# Reshaping a Nanobody Against a TIR Domain

A phenylalanine on a β-strand is the landmark of this site, on a TIR domain-containing protein from metagenomes. Our binder is a nanobody, numbered sequentially rather than by an antibody scheme.

Target: MNLSEGPIDIELLKRKMAGAHSLLIMLSNEYIEGMKDPEDEYHLGLNVQIQQAAKGEQDVYLLIRRPIEKDNFSLVMDMLAGSRLKTIVFFDPEDKEDTEMATRIIRFAMASWA

Starting nanobody: QVQLVESGGGLVQAGDSLRVSCAGSGFTFSTYILGWFRQAPGKEREFVASIAPDGETYYADSVRGRFTISRDNAESMMYLQMNSLKPEDTAVYYCAAFPLLASSRYVKPYNGYWGQGTQVTVSS

Predicted structure:
Amino acid sequence: MNLSEGPIDIELLKRKMAGAHSLLIMLSNEYIEGMKDPEDEYHLGLNVQIQQAAKGEQDVYLLIRRPIEKDNFSLVMDMLAGSRLKTIVFFDPEDKEDTEMATRIIRFAMASWA
Amino acid sequence: QVQLVESGGGLVQAGDSLRVSCAGSGFTFSTYILGWFRQAPGKEREFVASIAPDGETYYADSVRGRFTISRDNAESMMYLQMNSLKPEDTAVYYCAAFPLLASSRYVKPYNGYWGQGTQVTVSS
Repeated sequence: MNLSEGPIDIELLKRKMAGAHSLLIMLSNEYIEGMKDPEDEYHLGLNVQIQQAAKGEQDVYLLIRRPIEKDNFSLVMDMLAGSRLKTIVFFDPEDKEDTEMATRIIRFAMASWA
Repeated sequence: QVQLVESGGGLVQAGDSLRVSCAGSGFTFSTYILGWFRQAPGKEREFVASIAPDGETYYADSVRGRFTISRDNAESMMYLQMNSLKPEDTAVYYCAAFPLLASSRYVKPYNGYWGQGTQVTVSS
């Protein structure tokens, strides 16, 4: 699931995330740069995910699309340092095995959303 | 079976150097992303540094230029060299290891591992 497409209903996202056992946060340089820009349409969505993760109430699975800039990686690690971060997985979308494994992790995380 | 054990913490003066170590066992150390996190009393845990299997390093802004992370895969050791220590560096330092999906189908389970922490105290 690509959460960077189209407008996001922030209140619905908050309700779904609050009910889940695990959080899956998918990131790329583009998504992180959009988070920094208050005019970007995905800015609020990522901030909601980060705020929910920071509560420390759910296991967090972090998937990072390569390439990733060092400063962006460090920013995300700092923002999630207090969370129940369980794994950090880098993947290359051009690698079929990486894509298959990322899909398995997504399915695992989504099973907790009921 | 899987263990990460920190050592080398202690009480030092501001401006001193200290090296903390993390020993790993029970997993293939060389294929994991390794990292240091810290937590001061009454504060949230924060990221300090990490090092990927290929040796690429990442640092929090608050420690860049003062701290150096390194790994020795042959000995299953990770290190954090901390120079120019400040009272605000006082914290329990935790090592962690996270699987790297892109490097191997062998890397399982998908969960990361955490150590128990070592106390670093920097007095002014």

Every structure and binding verdict here is computed, not measured. Each mutant is built on, and compared with, the best design so far, called the reference.

## Tyr59Leu

The starting nanobody has no reliable pose, so its CDR2 residue Tyr59 has no known partners. Would Tyr59Leu hurt binding?

Result: Yes, it is predicted to hurt. The pose stays uncertain, so contacts cannot explain why.

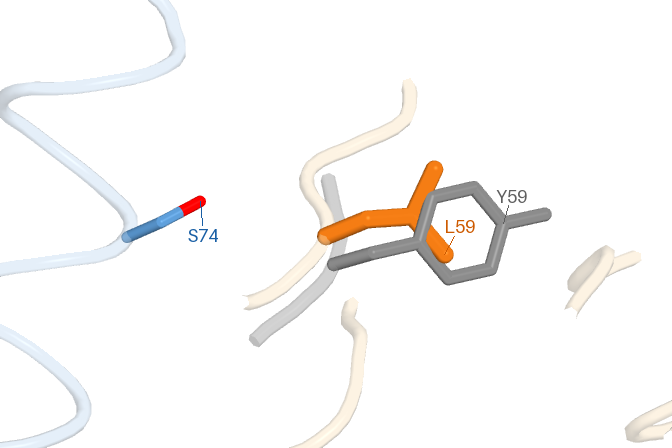
Tyr59Leu with target Ser74; close-ups show old side chains gray, new ones orange and target residues blue. Each close-up shows one of several predicted models, with close polar atoms joined by dashes; the text counts only contacts that most of the models share.

## Tyr58Trp+Phe98Leu

Neither Tyr58 in CDR2 nor Phe98 in CDR3 can be placed yet. How does binding shift, if at all, with Tyr58Trp+Phe98Leu?

Result: The prediction shifts downward. No trustworthy pose emerges, and neither mutation can be singled out.

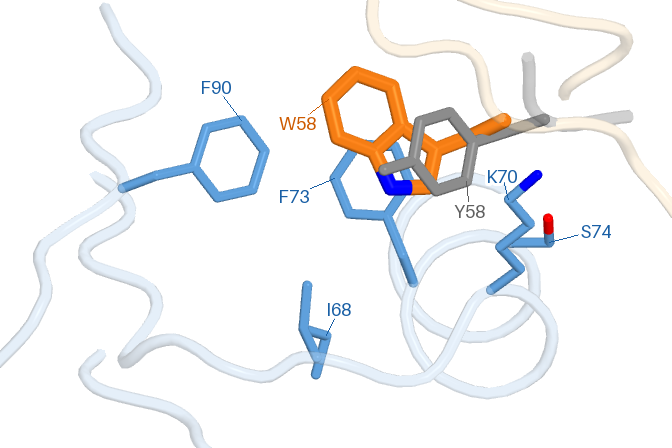
Tyr58Trp with target Lys70, Phe73 and Phe90.

## Pro99Thr+Ser104Gly

The binder's Pro99 and Ser104, both in CDR3, also lack defined contacts. How would you describe the impact of Pro99Thr+Ser104Gly?

Result: Strongly positive in the model, and this becomes the reference. A confident pose appears: Thr99 lies against target Thr87 and forms backbone-to-backbone hydrogen bonds with target Lys86 and Ile88, while Gly104 grazes target Glu97. Proline lacks a backbone NH, so replacing it may let CDR3 pair with the target's strand, though neither mutation is tested alone.

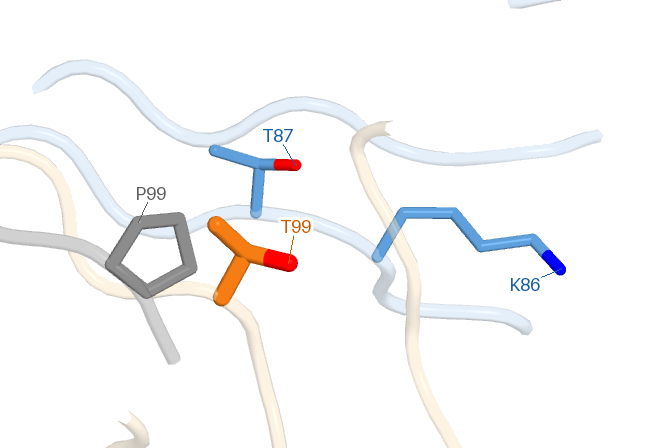
Pro99Thr with target Lys86 and Thr87.

## Tyr58Asn

The binder's Tyr58 now rests against the target's helical Lys70 and Phe73. Does Tyr58Asn improve binding?

Result: No, predicted binding is far worse, and the pose becomes unreliable. A small amide probably cannot replace a broad ring against phenylalanine and lysine's hydrocarbon stem.

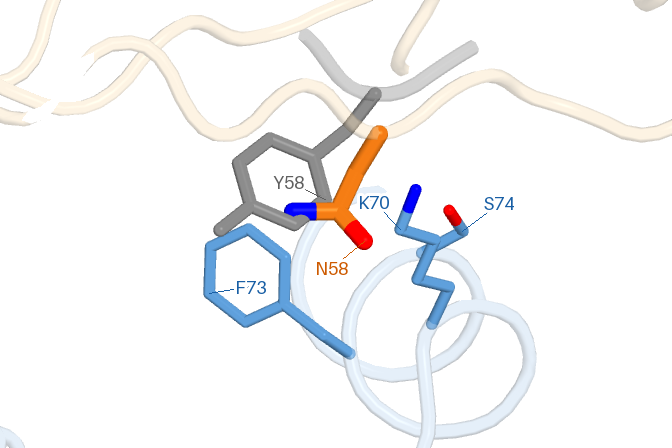
Tyr58Asn with target Lys70, Phe73 and Ser74.

## Ile33Met

Ile33, in CDR1, touches target Phe73 and Ile88. What does Ile33Met mean for target engagement?

Result: Probably stronger engagement, so the mutation joins the reference. Met33 keeps both partners and adds target Phe90, plausibly because its longer, flexible chain reaches farther across the hydrophobic patch. Meanwhile, a hydrogen bond to target Asp98 passes from the binder's Ser103 to its Gly104 backbone.

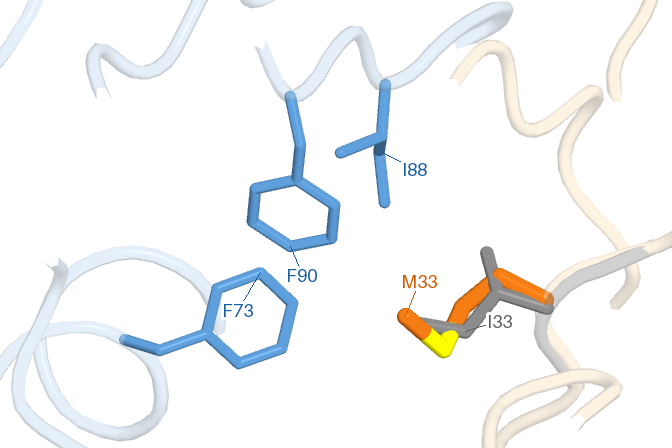
Ile33Met with target Phe73, Ile88 and Phe90.

## Arg105Gln

Arg105, in CDR3, only brushes target Met101. Does Arg105Gln make a weaker binder?

Result: No, predicted binding is essentially unchanged, and the reference stands. Glutamine makes the same glancing contact, suggesting the charge contributes little.

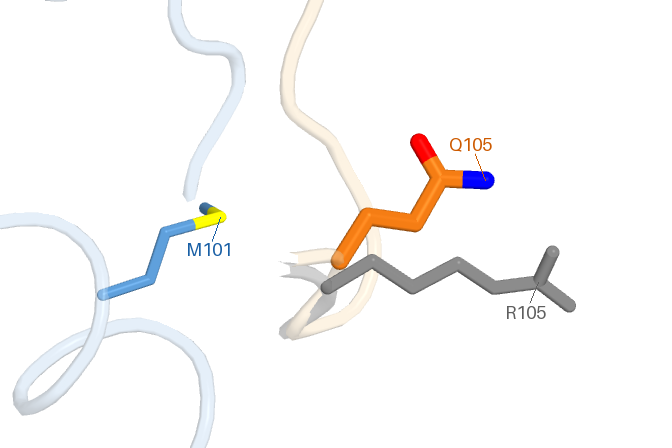
Arg105Gln with target Met101.

## Leu100Val+Leu101Phe

In CDR3, Leu100 contacts target Ile88 and Phe90. Leu101 nestles against target Thr87, Val89, Met101 and Ile105, pairing its backbone with Ile88 and Phe90. Would Leu100Val+Leu101Phe hurt?

Result: Yes, it is expected to hurt. Val100 loses target Ile88, while Phe101 keeps the packing but loses the backbone bond to Phe90. Shorter reach, a bulky ring disturbing the pairing, or both could be responsible.

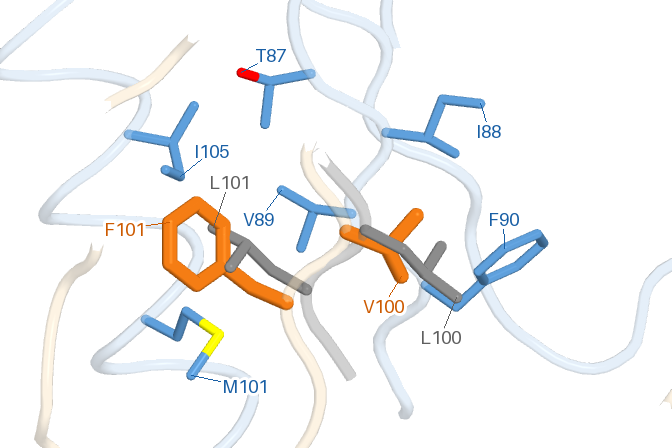
Leu100Val+Leu101Phe with target Thr87 to Phe90, Met101 and Ile105.

## Tyr106His

CDR3's Tyr106 skims target Arg104. Which way, if any, does Tyr106His shift binding?

Result: The prediction hardly shifts, so tyrosine stays. His106 finds no lasting partner, but there was apparently little to lose.

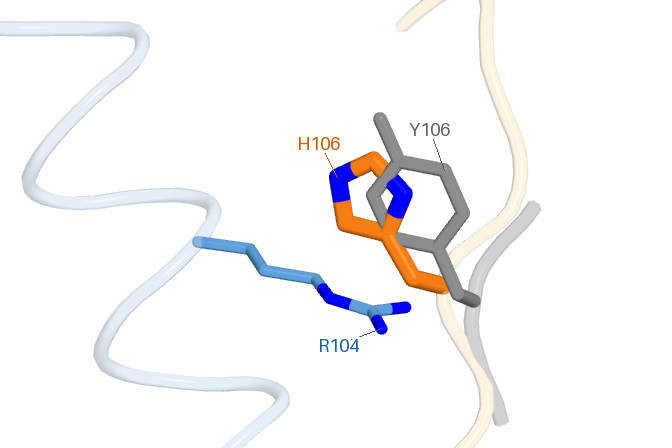
Tyr106His with target Arg104.

## Ser103Asn

Ser103, in CDR3, lightly touches target Arg66, Phe90, Glu97 and Asp98. What is the impact of Ser103Asn?

Result: Positive, most likely, and it is carried forward. Asn103 hydrogen-bonds to Arg66 in a target loop. The longer side chain presumably brings an acceptor oxygen within reach of arginine's donors.

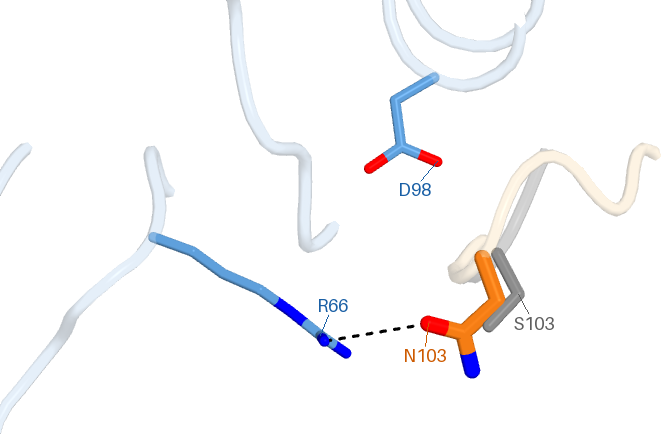
Ser103Asn with target Arg66 and Asp98.

## Tyr58Asp

The binder's Tyr58 still leans on target Lys70 and Phe73. Does Tyr58Asp improve binding?

Result: No, modelled binding is much worse, with no dependable pose. Aspartate could in principle attract lysine, but as with asparagine, losing the ring's packing seems to dominate.

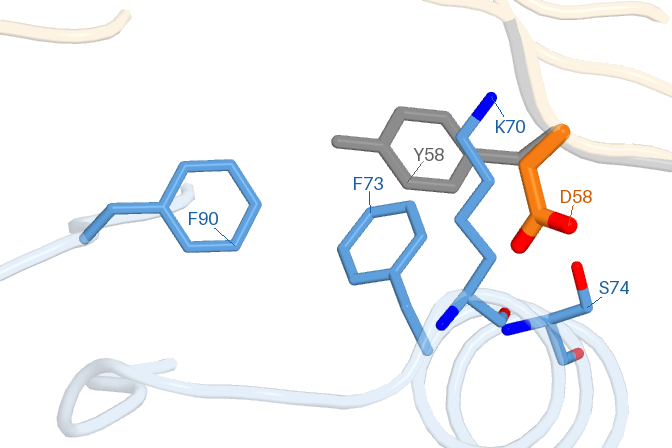
Tyr58Asp laid onto the reference pose, with target Lys70 and Phe73.

## Gly112Ala

Gly112, late in CDR3, makes faint contact with target Leu85 and Lys86. What do you predict for engagement with Gly112Ala?

Result: Probably no change, so glycine remains. Ala112 settles against target Lys86, but a methyl group may bury too little to matter.

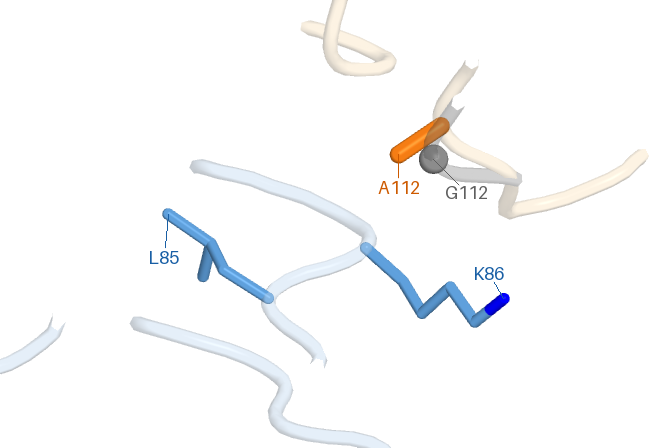
Gly112Ala with target Leu85 and Lys86.

## Leu101Met

The binder's Leu101 sits among target Thr87, Val89, Met101 and Ile105, its backbone bonded to Ile88 and Phe90. Does Leu101Met weaken binding?

Result: No, computed binding is about the same, and leucine stays. Methionine preserves all these contacts. The binder's Tyr110 releases target Thr87, Ile105 and Phe108, but its Tyr106 gains Ile105 and its Pro109 gains Tyr61 and Ile105, perhaps an even trade.

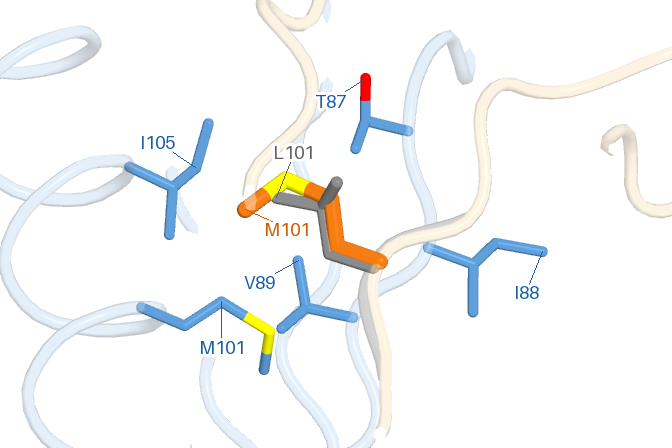
Leu101Met with target Thr87, Ile88, Val89, Met101 and Ile105.

## Phe98Trp+Gly112Leu

The binder's Phe98 fits against target Met77, Leu85, Lys86 and Ile88, while its Gly112 grazes Leu85 and Lys86. Would Phe98Trp+Gly112Leu hurt?

Result: Yes, it is predicted to hurt badly, and the pose moves. Trp98 now meets target Ile88 and Phe90, while Leu112 takes over Leu85 and Ile88 and pairs its backbone with Lys86. The framework gains contacts with target Met77, Gly82 and Ser83, but binder Met33 loses Ile88 and Phe47 loses its bond to Asp78. The combined bulk may force a poorer fit.

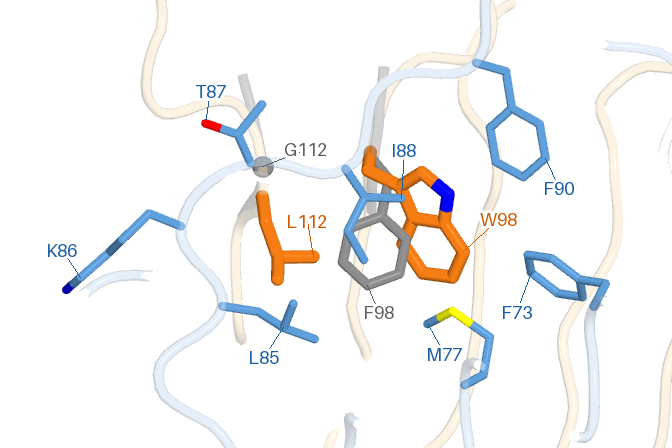
Phe98Trp+Gly112Leu, the old binder laid onto the new pose, with target Met77, Leu85, Lys86, Ile88 and Phe90.

## Tyr58Val+Gly112Asp

In the reference, Tyr58 covers target Lys70 and Phe73, and Gly112 borders target Leu85 and Lys86. How does binding shift with Tyr58Val+Gly112Asp?

Result: Sharply downward in the prediction, leaving no credible pose. This fits the earlier costs of removing the ring at 58, although Asp112 may contribute.

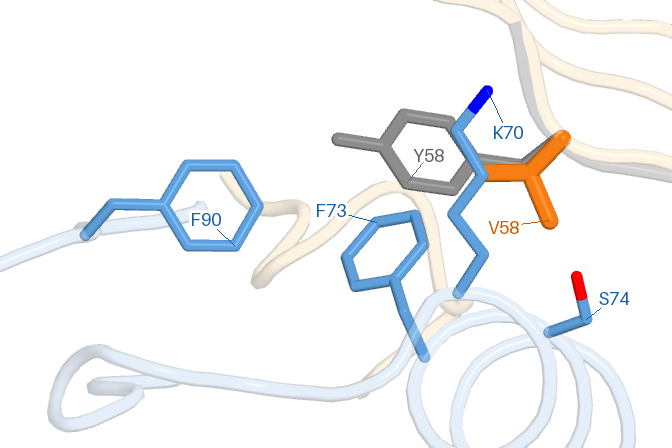
Tyr58Val laid onto the reference pose, with target Lys70 and Phe73.

## Phe98Gln

The binder's Phe98 is surrounded by target Met77, Leu85, Lys86 and Ile88. How would you describe the effect of Phe98Gln?

Result: Very negative, most likely, and the pose can no longer be trusted. This largely nonpolar recess probably suits a ring far better than an amide needing hydrogen-bond partners.

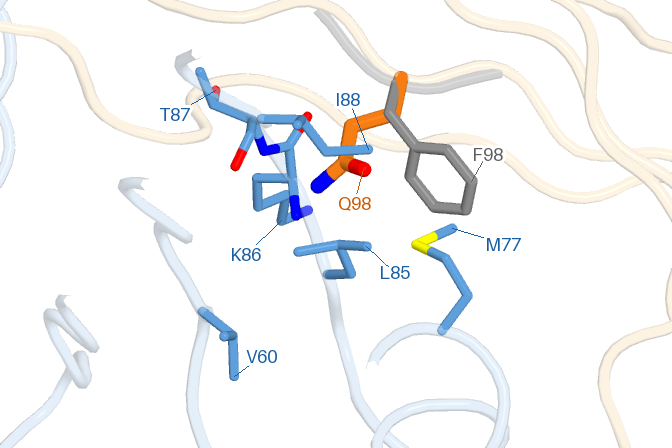
Phe98Gln laid onto the reference pose, with target Met77, Leu85, Lys86 and Ile88.

## Tyr110Glu

CDR3's Tyr110 lies across target Thr87, Ile105 and Phe108. Does Tyr110Glu improve binding?

Result: No, the prediction is roughly neutral, and tyrosine stays. Glu110 merely brushes target Lys86 and Thr87, and binder Leu101 loses Thr87. However, the binder's Tyr106, Lys108 and Pro109 pick up target Ile105, Phe108 and Tyr61, respectively, which may compensate.

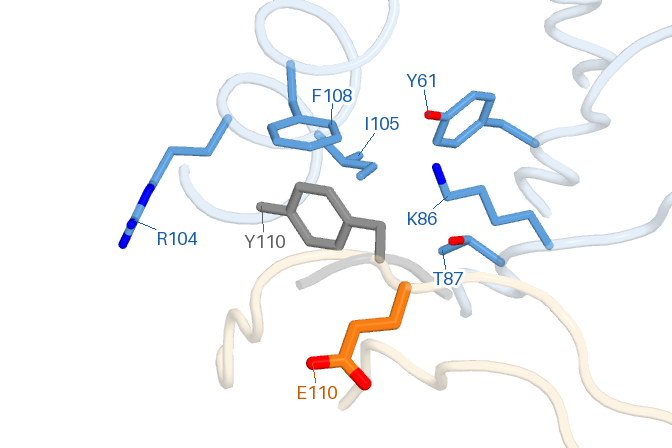
Tyr110Glu with target Tyr61, Lys86, Thr87, Ile105 and Phe108.

## Phe98Met+Ala102Ile

In CDR3, Phe98 contacts target Met77, Leu85, Lys86 and Ile88, while Ala102 skims target Arg66, Phe90, Asp98 and Met101. What follows for engagement with Phe98Met+Ala102Ile?

Result: Probably much weaker engagement. Met98 retains only target Leu85 and Lys86, Ile102 presses against target Phe90, and binder Tyr110 loses target Thr87. An underfilled recess is a plausible cause, but isoleucine's bulk cannot be excluded.

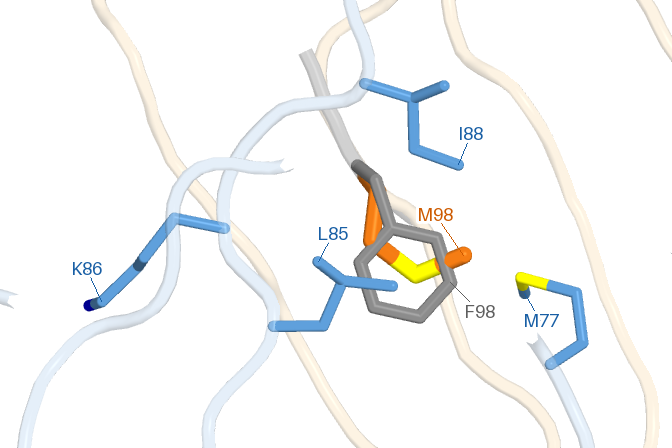
Phe98Met with target Met77, Leu85, Lys86 and Ile88.

## What this target wants

The best design, Ile33Met+Pro99Thr+Ser103Asn+Ser104Gly, is predicted to bind far better than the start, with a confident interface.

Final nanobody: QVQLVESGGGLVQAGDSLRVSCAGSGFTFSTYMLGWFRQAPGKEREFVASIAPDGETYYADSVRGRFTISRDNAESMMYLQMNSLKPEDTAVYYCAAFTLLANGRYVKPYNGYWGQGTQVTVSS

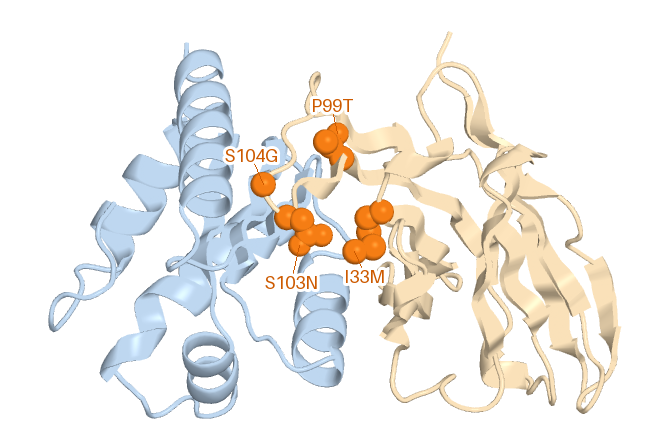
The final complex, target pale blue and binder pale orange, with side chains that differ from the start as orange spheres.

The predictions favor a CDR3 whose Thr99 and Leu101 pair backbones with target Lys86, Ile88 and Phe90. Around that pairing, they favor nonpolar packing: binder Phe98 between target Met77, Leu85 and Ile88; Tyr58 against target Lys70 and Phe73; Met33 and Leu100 reaching target Ile88 and Phe90; and leucine or methionine at binder position 101. At the polar edge, they favor Asn103 bonding to target Arg66, with Gly104's backbone meeting target Asp98.

Binder positions 105, 106 and 110 tolerate the replacements tried, and 112 accepts alanine. The models argue against small polar residues at 58 and glutamine at 98. Less certainly, because only paired mutations test these ideas, they discourage proline at 99, valine at 100 with phenylalanine at 101, and extra bulk at both 98 and 112.